# Reading a nanobody interface with shikimate kinase

An arginine on a helix of bacterial shikimate kinase, our target, meets both the framework and the binding loops (CDRs) of the starting nanobody. The site around it mixes hydrophobic side chains with acidic residues and further arginines.

Target sequence: MAKQNIILTGFMGTGKTTVGKLLAAHLGYDFVDTDHLIEVRSGQSIPEIFREKGEAAFREMEAALACELAEKKALVISTGGRMMLDPANAKALGRTGTVFCLMATPEEILERVSRDTHIRPLLEAPDPIERIVGLMRQREEGYGRFPRLMTSGKTPAQVMADLLRMLSSEKA

Starting nanobody: EVQLQASGGGLVQAGGSLRLSCAASRSISSDWAMGWYRQAPGKQRELVASIYGNGTTYYPDSVKGRFAISRDNAENTVYLQMNSLKPEDTAVYYCNTVNEYFQHFWGQGTQVTVSS

Predicted starting complex, target first:
């Protein structure tokens, strides 16, 4: 059977949610943001989960959600930046979905993250660009497992058009 | 909540060496970035060393070749070896870790004073 789901992954600040909503509307699919769903179900923000419950608890929530969503169809799923780098999650979601990694320049990621006023107090470093570059390089091999699409300099509609072209190529 | 405890600061003569340690209160994922920042009086806090889960390191030009960062994941500890110290290195040194959501966790500082 053809894969019935589309998975958008990549760092925060790459436009996954905006593009994902447009793509879902275009295809007549439902849209799911895994980070948002975890926050709603837990009653805590992601930063609160990390501070109060720790990373392991958050990764368990991601794994449970990966298994749950893999059994559904006709979804566009925007994942947290690390969710698809876990081999078990990638295997589960990749079985029923086609995965794309959205990319943006480190400068654009920093700009988007810095504009979020309830996140800004947590960004204490005056210039985190080298930390962003380093984190992106650390994940380059893992993200390289998936088709990548640079979003910088493009509108959400242009990014969606590119994804639709890539989807047509995948069916070949 | 992760708590970071920096130690190993002190007074040293120019040209000398110090080794800072930073212990985490619980296990830190290997793919969180860890690092050291410093802040001299009246100046902004600046990054002086980073180490990532793949072992890659970063140093600004001001300390490159003189400082070396390492981490011991089994001990939840990161180290900063500081060699060829200069009076300009005088500052409070803070250890730090950062996750993929760019959320920072900071330690209390340790004072390093380099006399001429």

The structures and every effect on binding described here come from computation, not from experiment. Each round mutates the best design so far, called the reference. Numbering runs sequentially along each chain rather than by an antibody scheme, and residues belong to the nanobody unless identified as the target's.

## Across the binding loops

Round 1. What happens when Tyr52 to Glu in CDR2 is combined with Phe102 to Lys in CDR3?

Prediction: The variant comes out far behind and cannot be placed reliably on the target. In the reference, Tyr52 rests on the target's Gly134 and Leu135, while Phe102 sits among the target's Phe11, Met12, Val113, Leu123, Ile132 and Leu135. Burying charges against these nonpolar surfaces is probably costly, though neither mutation is tested alone.

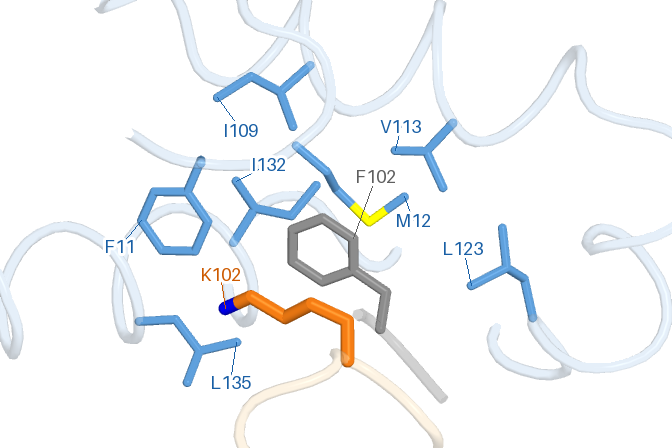
Phe102 to Lys is laid onto the earlier design's pose, with the old side chain gray, the new one orange, and target residues including Phe11, Met12 and Leu123 blue. In every panel, a dashed line is a polar contact in that particular model; a bond that most other predictions lack is treated as absent in the text.

Round 2. How does Ser29 to Lys fare in CDR1?

Prediction: It falls far behind, with no dependable pose. The small serine hydrogen-bonds to the target's Glu55 and Arg82. Lysine could in principle pair with the glutamate, but its length and its positive charge near the arginine may prevent a fit.

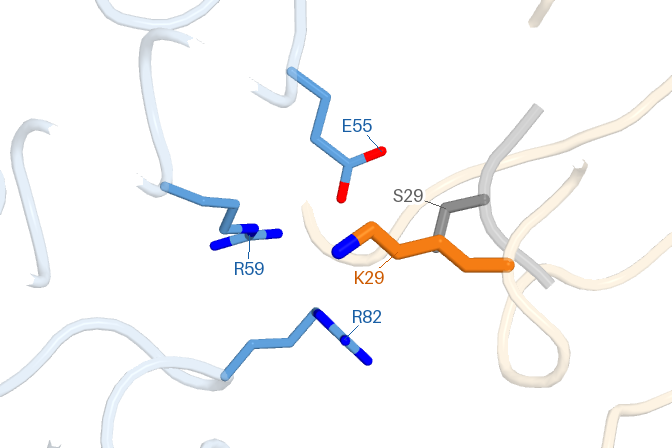
Ser29 to Lys is shown with the target's Glu55, Arg59 and Arg82.

Round 3. What does Ala33 to Thr, also in CDR1, do?

Prediction: This design comes out behind. Alanine grazes the target's Arg131 and Leu135, and threonine keeps only the light touch on the leucine. Its branched, polar side chain seems to add bulk without finding a partner.

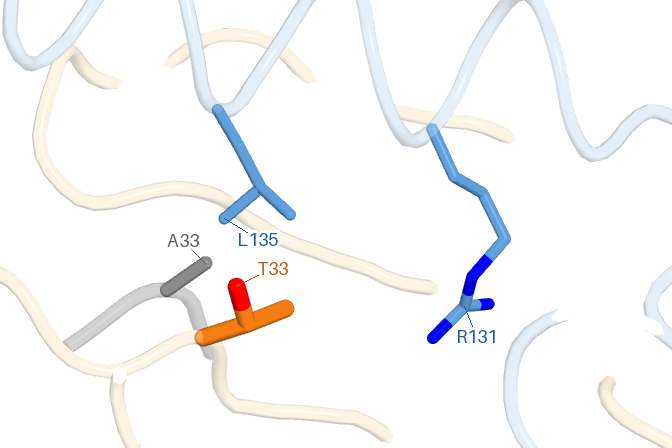
Ala33 to Thr appears beside the target's Arg131 and Leu135.

## Around the target's Arg131

Round 4. What follows from Ser50 to Lys in CDR2?

Prediction: The variant lands far behind, and its placement is uncertain. Ser50 hydrogen-bonds to the target's Arg131, the arginine introduced above. Lysine would bring a long, positive side chain up to another one, a likely source of repulsion and crowding.

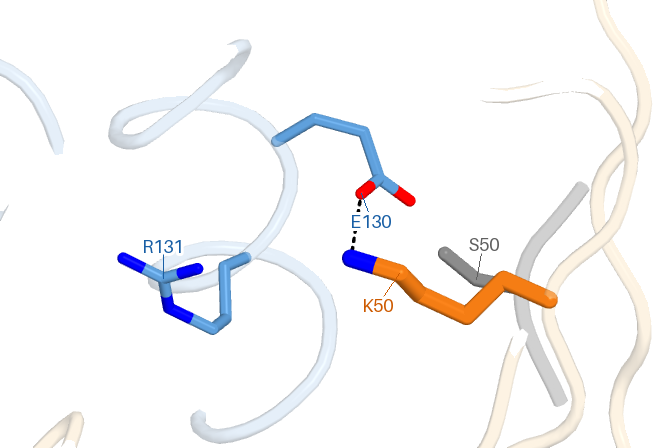
Ser50 to Lys is shown with the target's Glu130 and Arg131.

Round 5. How does His104 to Asp in CDR3 compare?

Prediction: It comes out ahead and becomes the reference. His104 uses its backbone to hydrogen-bond to the target's Arg51. Aspartate instead forms a salt bridge with the target's Arg131 and a hydrogen bond to the backbone of the target's Glu124. These gains appear to outweigh the loss of the bond between Ser50 and that arginine.

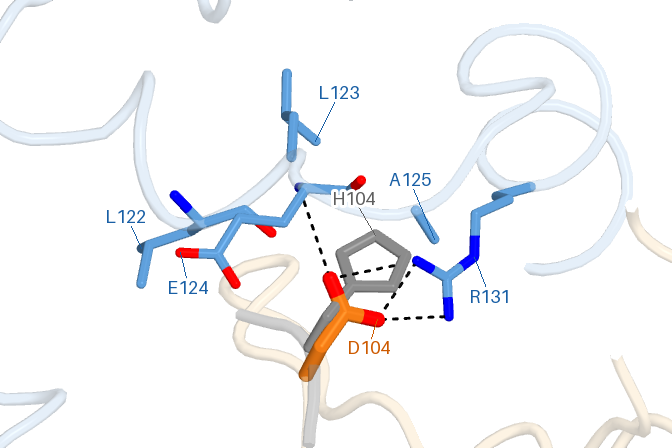
His104 to Asp is drawn with the target's Glu124, Ala125 and Arg131.

## The edges of CDR2 and CDR1

Round 6. What is the effect of Asn54 to His in CDR2?

Prediction: The two designs finish about level, so the reference stays. Both side chains lie against the target's Gln138, and the ring apparently offers little that the amide does not.

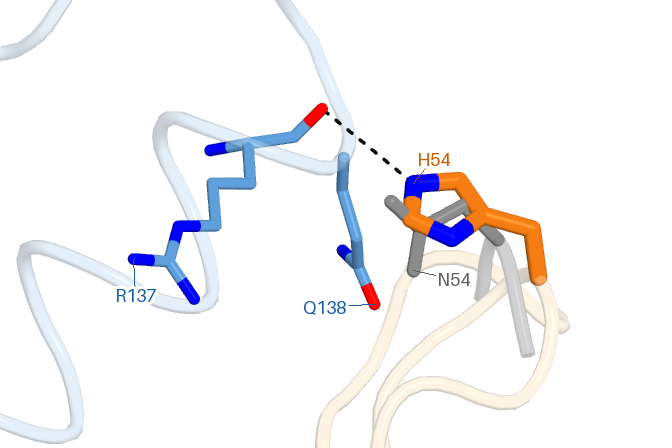
Asn54 to His appears with the target's Arg137 and Gln138.

Round 7. And Arg26 to Lys in CDR1?

Prediction: This is roughly a tie, and Arg26 is kept. Arginine only brushes the target's Lys53 and Gly54, while lysine makes no lasting contact. Swapping one positive residue for another probably matters little so far out.

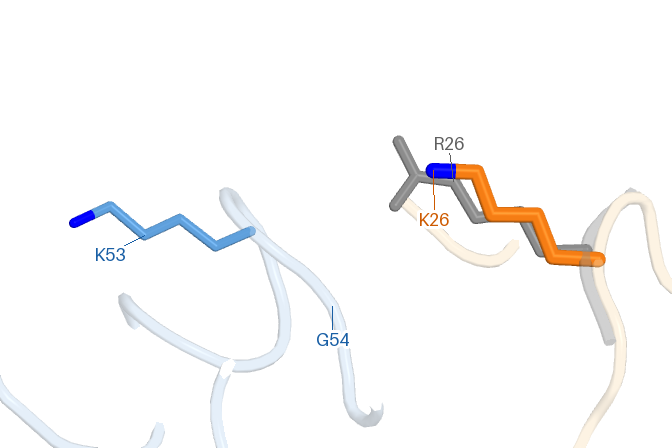
Arg26 to Lys is shown with the target's Lys53 and Gly54.

## Along the target's helices

Round 8. What happens with Thr56 to Asn in CDR2 and Gln103 to Leu in CDR3?

Prediction: The pair comes out ahead, and both mutations enter the reference. Position 56 has no stable contact before or after. Gln103 lies on the target's Pro47 and hydrogen-bonds to its backbone, whereas leucine gives up that bond and spreads across the target's Pro47, Phe50 and Leu122. Broader hydrophobic packing is a plausible explanation, although the round does not separate the two mutations.

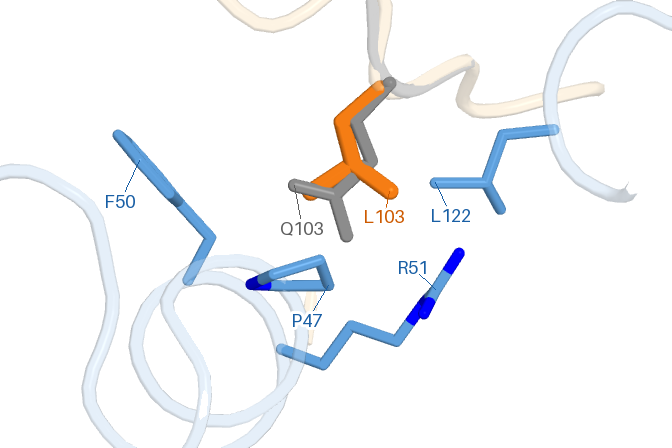
Gln103 to Leu is drawn with the target's Pro47, Phe50 and Leu122.

Round 9. How do Ala33 to Val in CDR1 and Asn54 to Gly in CDR2 fare together?

Prediction: They come out behind. Valine presses against the target's Gly134, Leu135 and Gln138, and CDR1 gains backbone hydrogen bonds. However, position 54 loses the target's Gln138, and Tyr52 loses the target's Leu135. Together with round 3, this suggests that branching at position 33 is unhelpful, but the flexible glycine may also be responsible.

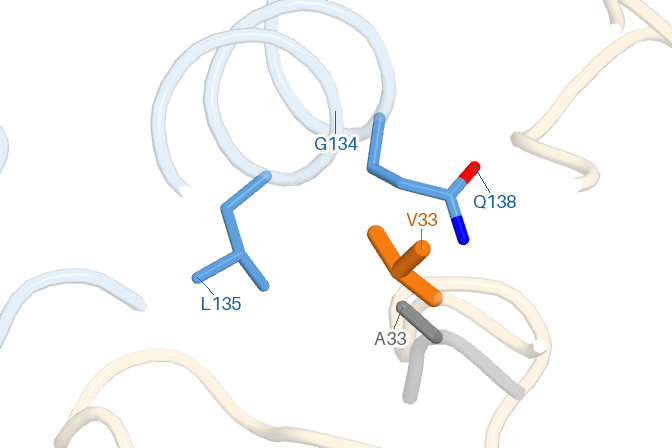
Ala33 to Val appears with the target's Gly134, Leu135 and Gln138.

Round 10. What does Val98 to Phe do in CDR3?

Prediction: Phenylalanine moves the design ahead and is carried forward. Valine contacts the target's Arg131, and the larger ring keeps that contact while reaching the target's Leu135. An aromatic face can suit both an arginine and a leucine, which may explain the gain. Contacts also shift elsewhere, including a new hydrogen bond from framework Tyr37 to the target's Asp127.

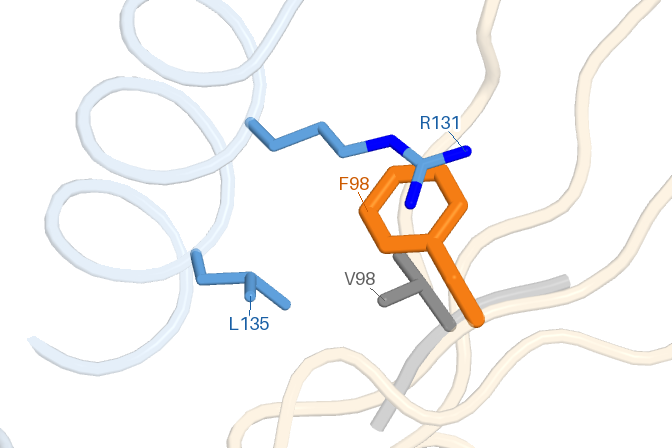
Val98 to Phe is shown with the target's Arg131 and Leu135.

## The CDR3 loop and the CDR2 tyrosines

Round 11. What comes of Tyr101 to Leu with Leu103 to Gln, both in CDR3?

Prediction: The variant falls behind. Tyr101 nestles among the target's Met12, Ile46, Phe50 and Phe58 and hydrogen-bonds to the target's Asp35. Leucine cannot make that side-chain bond and settles on the target's Ile46, Pro47 and Phe50. Glutamine at 103 merely skims the surface that Leu103 covers, so either loss could contribute.

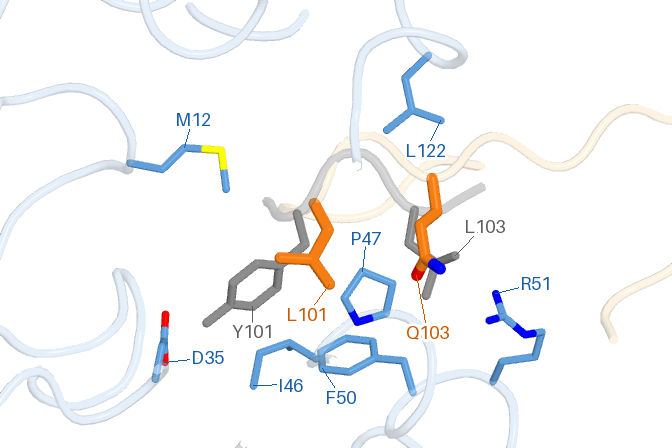
Tyr101 to Leu and Leu103 to Gln are drawn with the target's Asp35, Ile46, Pro47 and Phe50.

Round 12. How does Asn99 to Asp in CDR3 compare?

Prediction: It comes out behind. Asparagine lightly touches the target's Phe50 and Leu135, while aspartate forms salt bridges with the target's Arg59 and Arg139. These contacts do not explain the result. One possibility is that the added charge competes with neighbouring Glu100, which already pairs with the same arginines.

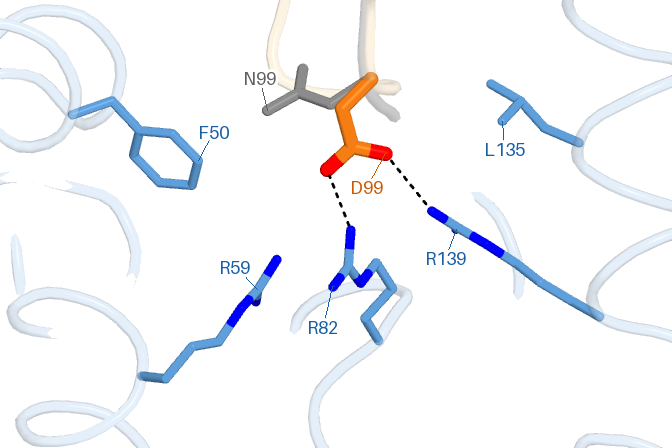
Asn99 to Asp appears with the target's Phe50, Arg59 and Arg139.

Round 13. What about Tyr52 to Arg together with Tyr58 to Phe in CDR2?

Prediction: This pair finishes behind the reference. Position 58 stays against the target's Glu130. Arg52 keeps the tyrosine's packing, adds the target's Gln138, and shifts a hydrogen bond from the backbone of the target's Glu130 to that of its Arg131. Meanwhile Gly53 and Asn54 lose the target's Gln138, and Phe98 loses the target's Leu135. The new arginine may displace its neighbours, though its effect is not isolated.

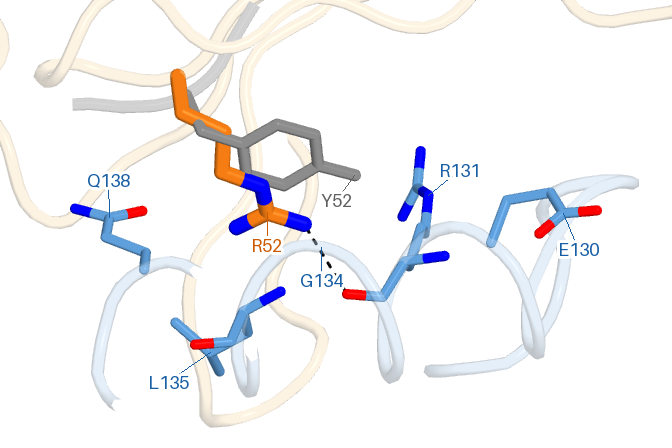
Tyr52 to Arg is shown with the target's Arg131, Gly134, Leu135 and Gln138.

Round 14. What is the effect of Asn99 to Pro in CDR3?

Prediction: The design draws about level, and Asn99 stays. Proline sits more firmly on the target's Phe50, and its backbone hydrogen-bonds to the target's Arg139. Ser29 and Ser30 lose hydrogen bonds just as they do in round 12, so those losses alone are unlikely to explain why aspartate falls behind. Its charge is the likelier cause.

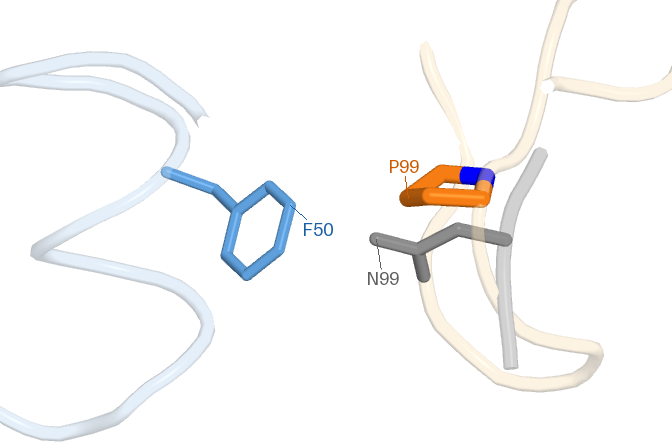
Asn99 to Pro is drawn beside the target's Phe50.

Round 15. How do Tyr101 to Gly and Asp104 to Leu fare together in CDR3?

Prediction: They come out far behind. Glycine gives up the tyrosine's packing and its hydrogen bond to the target's Asp35, leaving only faint contacts. Leu104 rests on the target's Pro121 in place of the salt bridge to the target's Arg131, and Glu100 loses its bridge to the target's Arg59. Two anchors seem to go at once, and their shares cannot be separated.

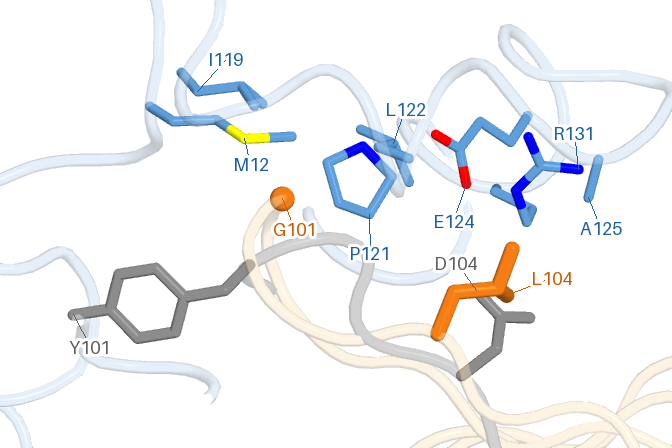
Tyr101 to Gly and Asp104 to Leu appear with the target's Met12, Pro121 and Arg131.

## The whole interface

The best design is the reference from round 10, carrying Thr56 to Asn, Val98 to Phe, Gln103 to Leu and His104 to Asp. It comes out far ahead of the starting nanobody in the prediction, and its interface is modelled with confidence.

Final nanobody: EVQLQASGGGLVQAGGSLRLSCAASRSISSDWAMGWYRQAPGKQRELVASIYGNGNTYYPDSVKGRFAISRDNAENTVYLQMNSLKPEDTAVYYCNTFNEYFLDFWGQGTQVTVSS

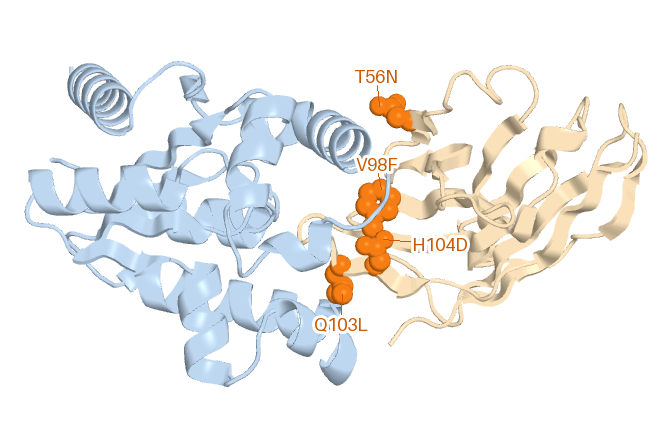
The final complex shows the target in pale blue and the nanobody in pale orange, with side chains that differ from the start as orange spheres.

The predictions favor a CDR3 that combines large hydrophobic side chains with well-placed acids. The clearest evidence supports an aromatic ring at 98, against the target's Arg131 and Leu135, and aspartate at 104, paired with that same arginine. Paired mutations also suggest keeping Tyr101 for its packing and its bond to the target's Asp35, Phe102 in its nonpolar pocket, and Leu103 on the target's Pro47 and Phe50. Glu100, never mutated here, supplies salt bridges to the target's Arg59 and Arg139.

Outside CDR3, the predictions favor small residues at 29, 33 and 50 and, less certainly, tyrosine at 52, while tolerating Lys26 and His54. They disfavor lysine at 29 or 50 near the target's arginines, and probably also branching at 33 and charge at 52 or 102. Position 99 fares better neutral than acidic, a reminder that extra salt bridges need not improve predicted binding.